Editing a minibinder against a Paracoccus zinc finger domain protein

The target is a DNA-binding phage zinc finger domain-containing protein from Paracoccus.

Target sequence: MPNFTAHQHPALAVGCPTCGKAPDEWCCGANGQLSRDLHRARQAEADREFVEQYGDLAAIVPAATGWLIDPHGRERD

Starting binder: SILAEKMLEIYRLAKTDPEEAARRFQELIDRLERVLDGGEDPELAGYSEQELINLIRFMKFNRWRIRERIRRLRRRAAAKKKKKKKHQ

Backbone model:
């Protein structure tokens, strides 16, 4: 299962269908240089996996030392 | 932190007004990007460059997800209209 809070960008949890990079590897453009942003198809894949795993209303929320997933989008205590 | 509180408020708003939530995330993203470009912002002075970059990445992902959710809601509404027309 992808881990959406373990990386510098949530979409790094999945591989990129555009450039073929594996999870945790940043996207590259056609010139072989790192892309400024992760490819849109990769972000779409990450969203699909996130919704499948946690639902449409879940959120990635800030915590003291990182990020957490709130599966209900509700206030945390 | 004040920024974390703003992000949580936007996440909660996305449940009832996803278009406004997307706008508010964009406003925060623009503000953080200005600081990365050399601007000054007293509320953001305590964040390192890498922390700002990571915050922007996560906010952009959440804004993208909100926009996709809006698209899904619109598709569901259109399908409902088709179904209602077939009931005549």

All structures and effects on binding described here come from computational prediction, not from laboratory measurement.

The first mutant, F58H, is predicted to leave binding about the same. The binder's F58, in helix 3, lies against the target's P10, I60 and W67, and histidine keeps those partners. A smaller, more polar ring apparently covers this hydrophobic patch well enough. The starting design remains the incumbent, meaning the best design so far and the parent of the next mutant.

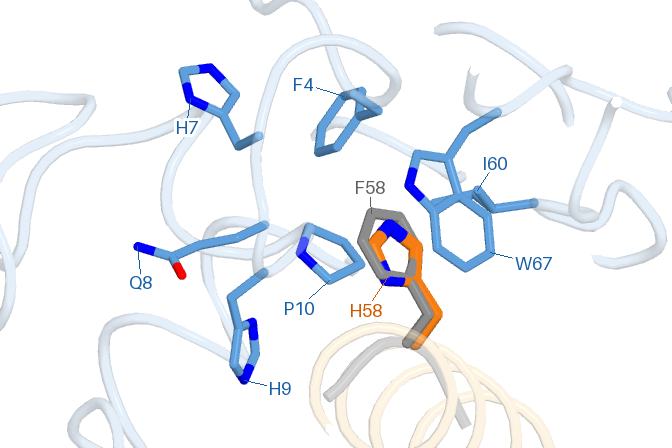
F58H near target P10, I60 and W67, with the old side chain in gray, the new one in orange and target residues in blue. Only one of the repeated predictions is pictured each time, with dashes for its possible hydrogen bonds; the discussion ignores those that don't recur across predictions.

R65Y is expected to reduce affinity sharply and is dropped. The binder's R65, also in helix 3, forms a salt bridge with target D47, rests against F50 and hydrogen bonds to the backbone of A58. With tyrosine there is no reliable binding pose, so new contacts cannot be read. A neutral, rigid ring probably cannot replace arginine's combination of charge, reach and hydrogen bond donors.

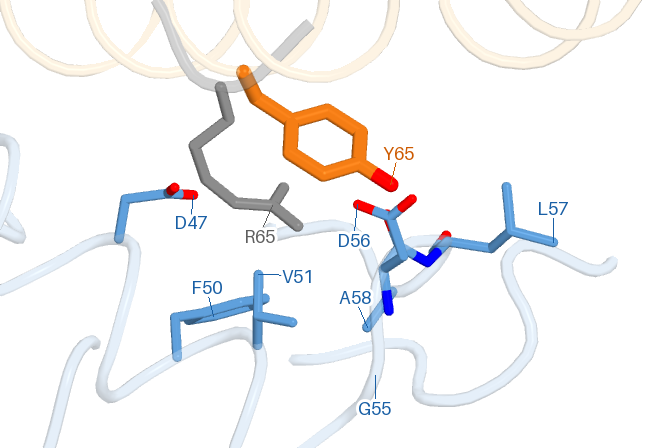
R65Y laid onto the earlier design's pose, with target D47, F50 and A58.

For A4I/L55W/F58V, the predicted effect is negative, and the incumbent stays. Originally, A4 in binder helix 1 touches target P62, L55 in helix 3 touches W67, and F58 covers P10, I60 and W67. The mutant cannot be placed with confidence. Enlarging two side chains while shrinking another may spoil the fit around this patch, but no single edit can be blamed.

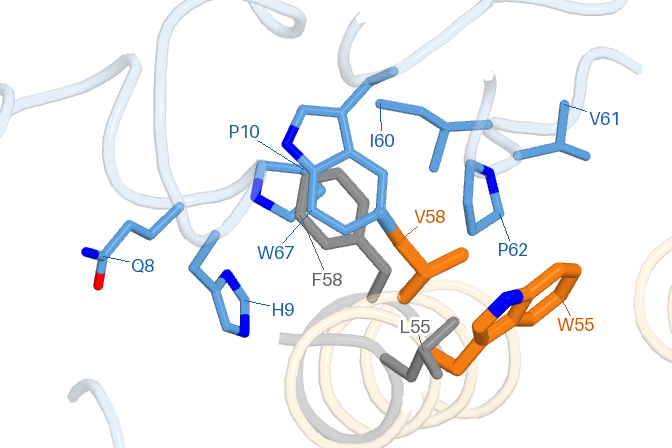
F58V and L55W near target P10, I60, P62 and W67.

R12Y is computed to be roughly neutral and is not kept. The binder's R12, in helix 1, has no stable partner, and tyrosine only grazes target D70 and G73. Nearby contacts reshuffle without net benefit, which suggests a peripheral position.

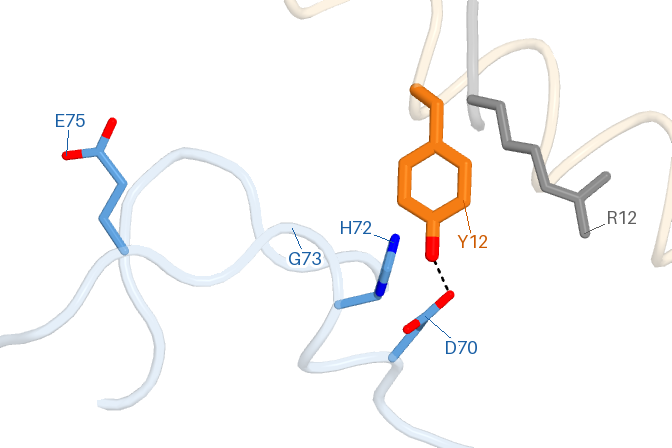
R12Y beside target D70 and G73.

W64F is predicted to strengthen binding greatly and becomes the incumbent. In binder helix 3, tryptophan lies against Q43 and A44 on a target helix. Phenylalanine keeps both and also reaches R40. Elsewhere, binder R57 gains hydrogen bonds to target H9 and the R36 backbone, while binder M7 and L55 lose touch with W67. The smaller ring plausibly sits better against the helix and lets its neighbors settle differently.

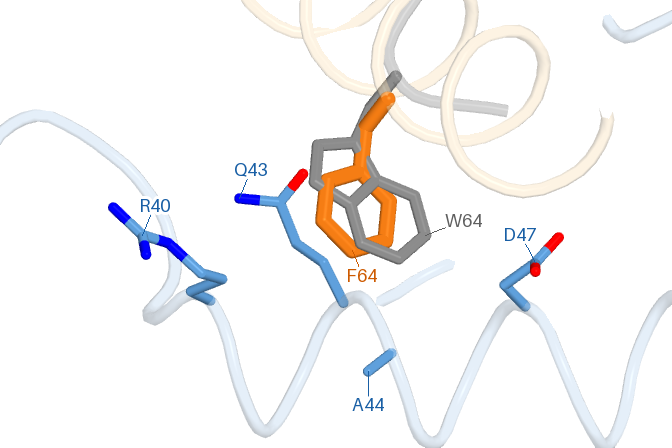
W64F with target R40, Q43, A44 and D47.

Next comes R57H, which is expected to enhance affinity and is carried forward. The binder's R57, in helix 3, contacts target W26, bonds to the R36 backbone and uses its own backbone to bond to H9. Histidine gives up those bonds, but hydrogen bonds to the Q8 backbone and nestles against Q8, H9 and W26. Binder N54 also bonds to the Q8 backbone, and M7 regains W67. A compact polar ring seems to suit these target loops better than a long, flexible cation.

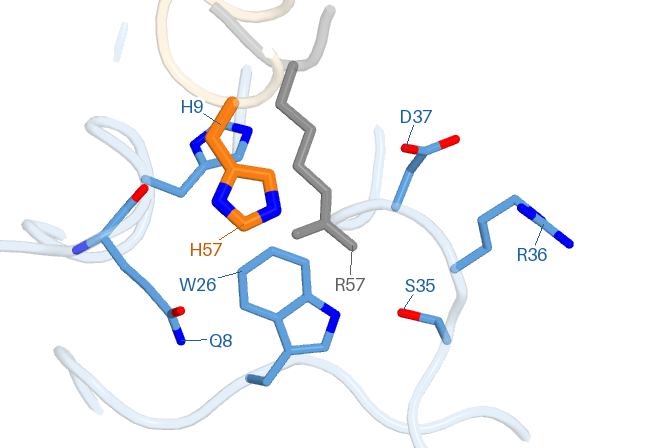
R57H among target Q8, H9, W26 and R36.

With E68A, predicted affinity hardly moves, so the incumbent stands. The binder's E68, in helix 3, presses against target D47 despite their shared negative charge, whereas alanine only brushes it. The relief from repulsion may be offset by lost contact, or the repulsion may be minor to begin with.

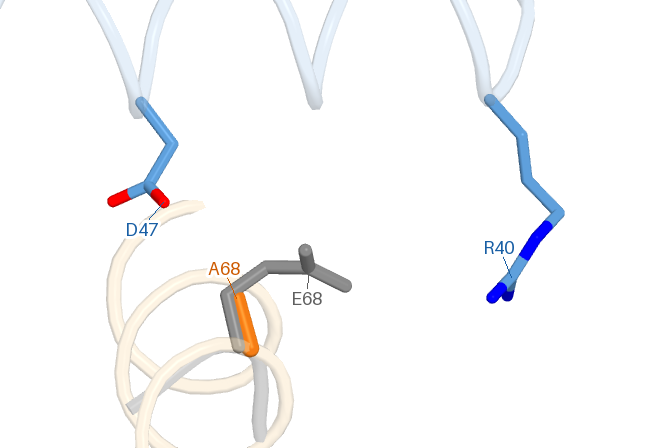
E68A near target R40 and D47.

F58Y/R65Y/R69V is computed to be strongly unfavorable and is discarded. In the incumbent's helix 3, F58 covers target T5, P10, I60 and W67, R65 pairs with D47 and bonds to the D56 and A58 backbones, and R69 lies along D56 and L57. The mutant yields no trustworthy pose. R65Y was very damaging alone and could account for this, so little can be concluded about the other edits.

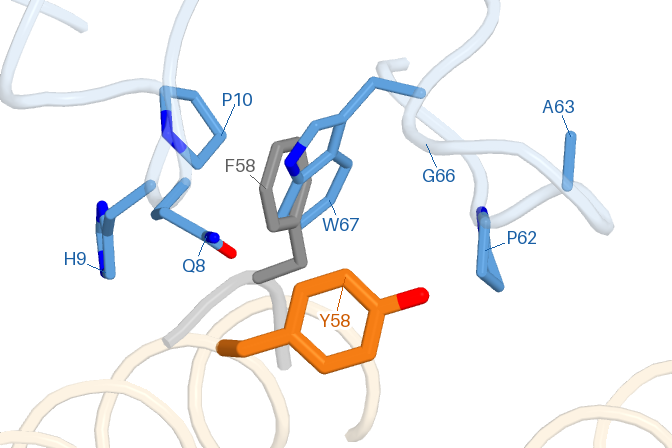
F58Y with target H9, P10, P62 and W67.

R71K is expected to neither help nor hurt, and is not adopted. Either residue at this helix 3 position puts a positive charge near the target's R40, so the electrostatics stay much the same. Binder F64 loses its contact with R40 at no evident cost, suggesting that this contact alone does not explain phenylalanine's advantage.

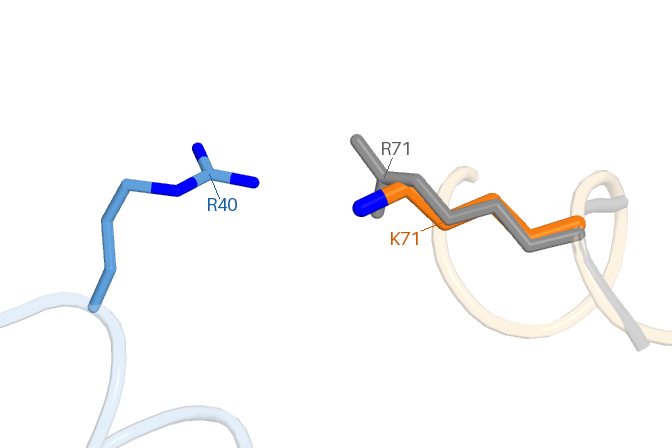
R71K next to target R40.

The predicted effect of F64S is strongly negative, and phenylalanine stays. Where the ring covers target R40, Q43 and A44, serine makes no lasting contact. Binder F61 also slips off H9 and A11 and meets F50. A small polar side chain presumably leaves the target helix uncovered and disturbs the neighboring packing.

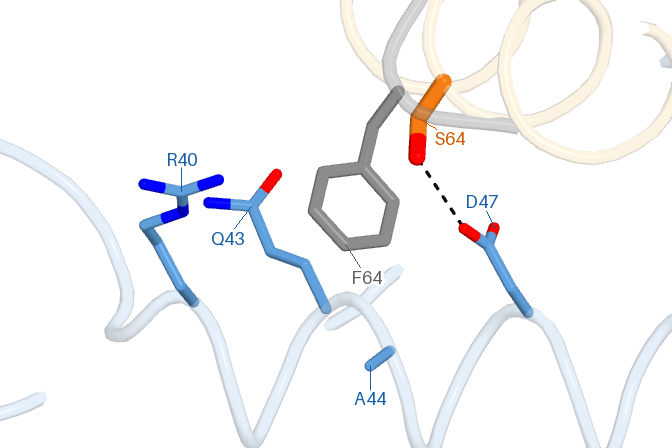
F64S facing target R40, Q43 and A44.

F64L is predicted to weaken binding, though less severely than serine, and is also rejected. Leucine holds on to target Q43 but loses R40 and A44. Hydrophobicity alone therefore seems insufficient. Taken together, the variants at binder position 64 suggest a preference for a flat ring of moderate size, with tryptophan perhaps too bulky to sit well.

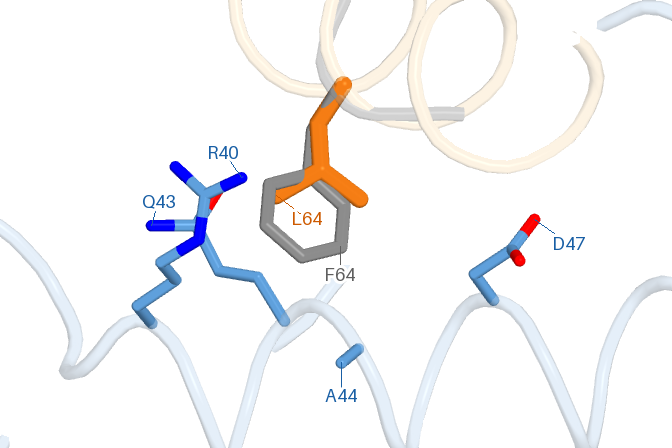
F64L facing target R40, Q43 and A44.

H57A/E68R/R69I is expected to hurt binding badly, leaving the incumbent in place. Alanine at binder position 57 keeps target W26 and bonds to H9 through its own backbone, but loses Q8. R68 turns the like-charge pairing with target D47 into a salt bridge, and I69 keeps L57 but loses D56. The whole binder shifts, picking up target R36 while losing hydrogen bonds from binder Y11 to the I60 backbone and from N54 to the Q8 backbone. The blame cannot be divided, but an attractive new charge pair does not rescue the combination.

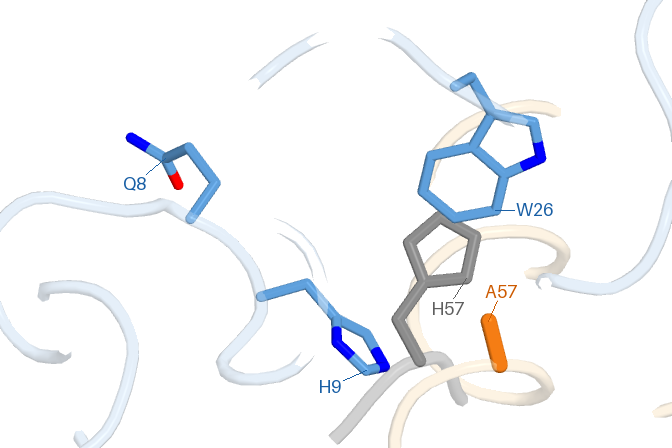
H57A with target Q8, H9 and W26.

K15T makes no appreciable difference to predicted binding and is set aside. In binder helix 1, lysine skims target H72, and threonine skims L57 instead. Binder Y11 loses its packing and hydrogen bond with target I60, hinting that these are dispensable.

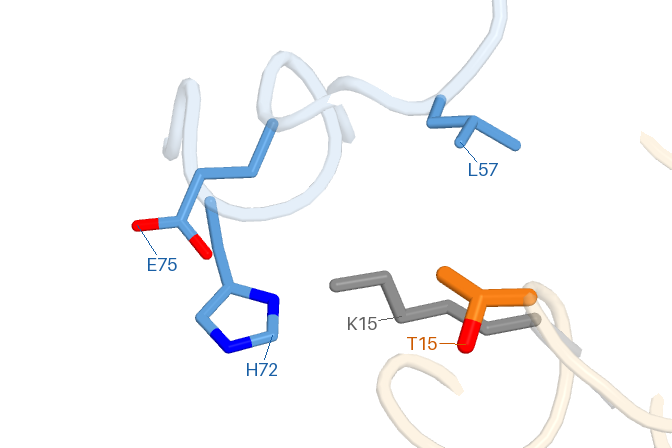
K15T near target L57, H72 and E75.

R72P is predicted to weaken binding drastically and is not retained. The binder's R72, in helix 3, forms salt bridges with target D47 and D56. Proline has no persistent partner, and binder E68 also moves away from D47. Since proline both removes the charge and tends to break helices, the penalty could reflect lost salt bridges, a distorted backbone or both.

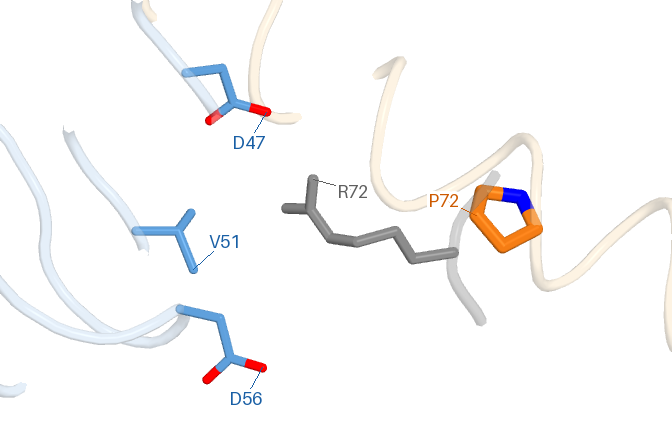
R72P with target D47, V51 and D56.

Y11L/K15R/L55H is computed to be favorable and becomes the incumbent. In binder helix 1, Y11 spans target A59 through P62 and bonds to the I60 backbone, while leucine touches only A59 and V61. R15 turns lysine's glancing contact with target H72 into a hydrogen bond to its backbone. In helix 3, H55 rests against target W67, as leucine did. The new bond, a neater aliphatic fit on the strand or ring-to-ring contact could each contribute, but none of the edits is tested alone.

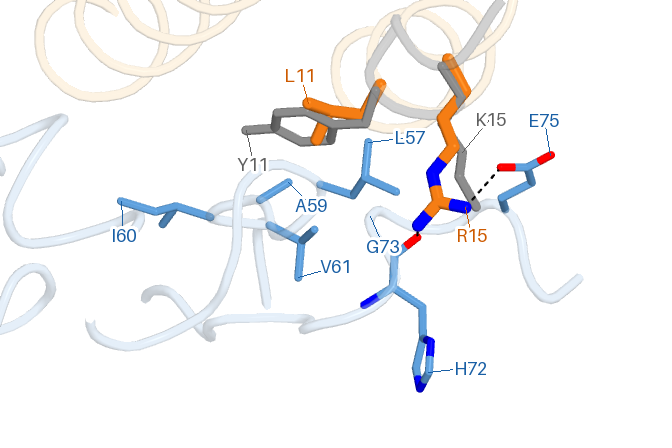
Y11L and K15R with target A59, I60, V61 and H72.

For N62M, the predicted effect is negligible, and asparagine stays. The binder's N62, in helix 3, hydrogen bonds to the backbone of target I60, whereas methionine lies against I60 and W67. Binder L8 loses target V61, and R65 loses its bond to the D56 backbone. The added hydrophobic contact appears to roughly balance these losses.

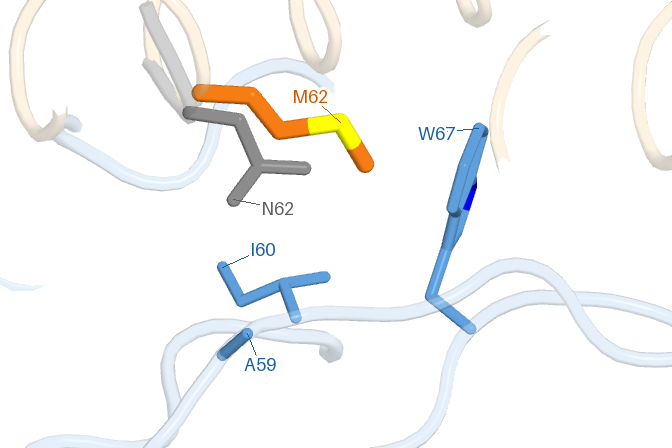
N62M beside target A59, I60 and W67.

The best design overall carries Y11L/K15R/L55H/R57H/W64F. It has a confidently modelled interface and is predicted to bind far more strongly than the starting binder.

Final binder: SILAEKMLEILRLARTDPEEAARRFQELIDRLERVLDGGEDPELAGYSEQELINHIHFMKFNRFRIRERIRRLRRRAAAKKKKKKKHQ

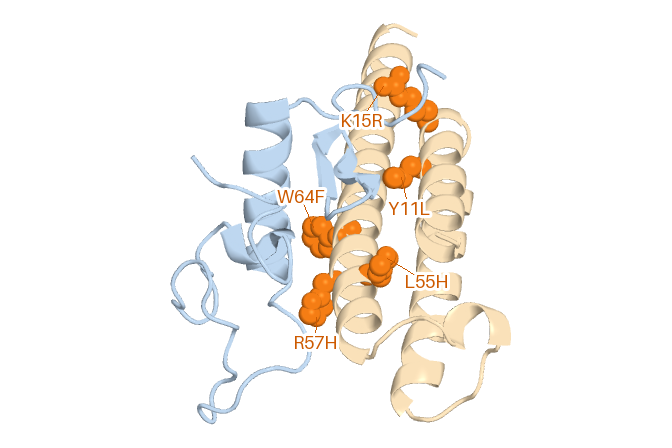
The final complex, with the target in pale blue, the binder in pale orange and side chains that differ from the start as orange spheres.

The predictions favor a binder whose helix 3 carries most of the interface. The clearest preferences are phenylalanine at binder position 64, against target R40, Q43 and A44, and histidine at 57, against Q8, H9 and W26. Between them, binder F58 and F61 cover the hydrophobic surface around target P10 and I60. Position 58 tolerates histidine, and 61 is untested. On the target's acidic side, the models favor keeping binder R65 and R72, which form salt bridges with D47 and, for R72, D56. Binder R69 lies alongside but is only changed in combinations.

Helix 1 adds nonpolar contacts with the target's A59 to P62 strand, and binder L11, R15 and H55 are favored as a set. Position 62 accepts either a hydrogen bond to the target's I60 backbone or hydrophobic packing, and the single edits at 12, 68 and 71 make little predicted difference. The predictions argue against serine, leucine or tryptophan at binder position 64, tyrosine at 65 and proline at 72, and against trading an established fit for one appealing salt bridge.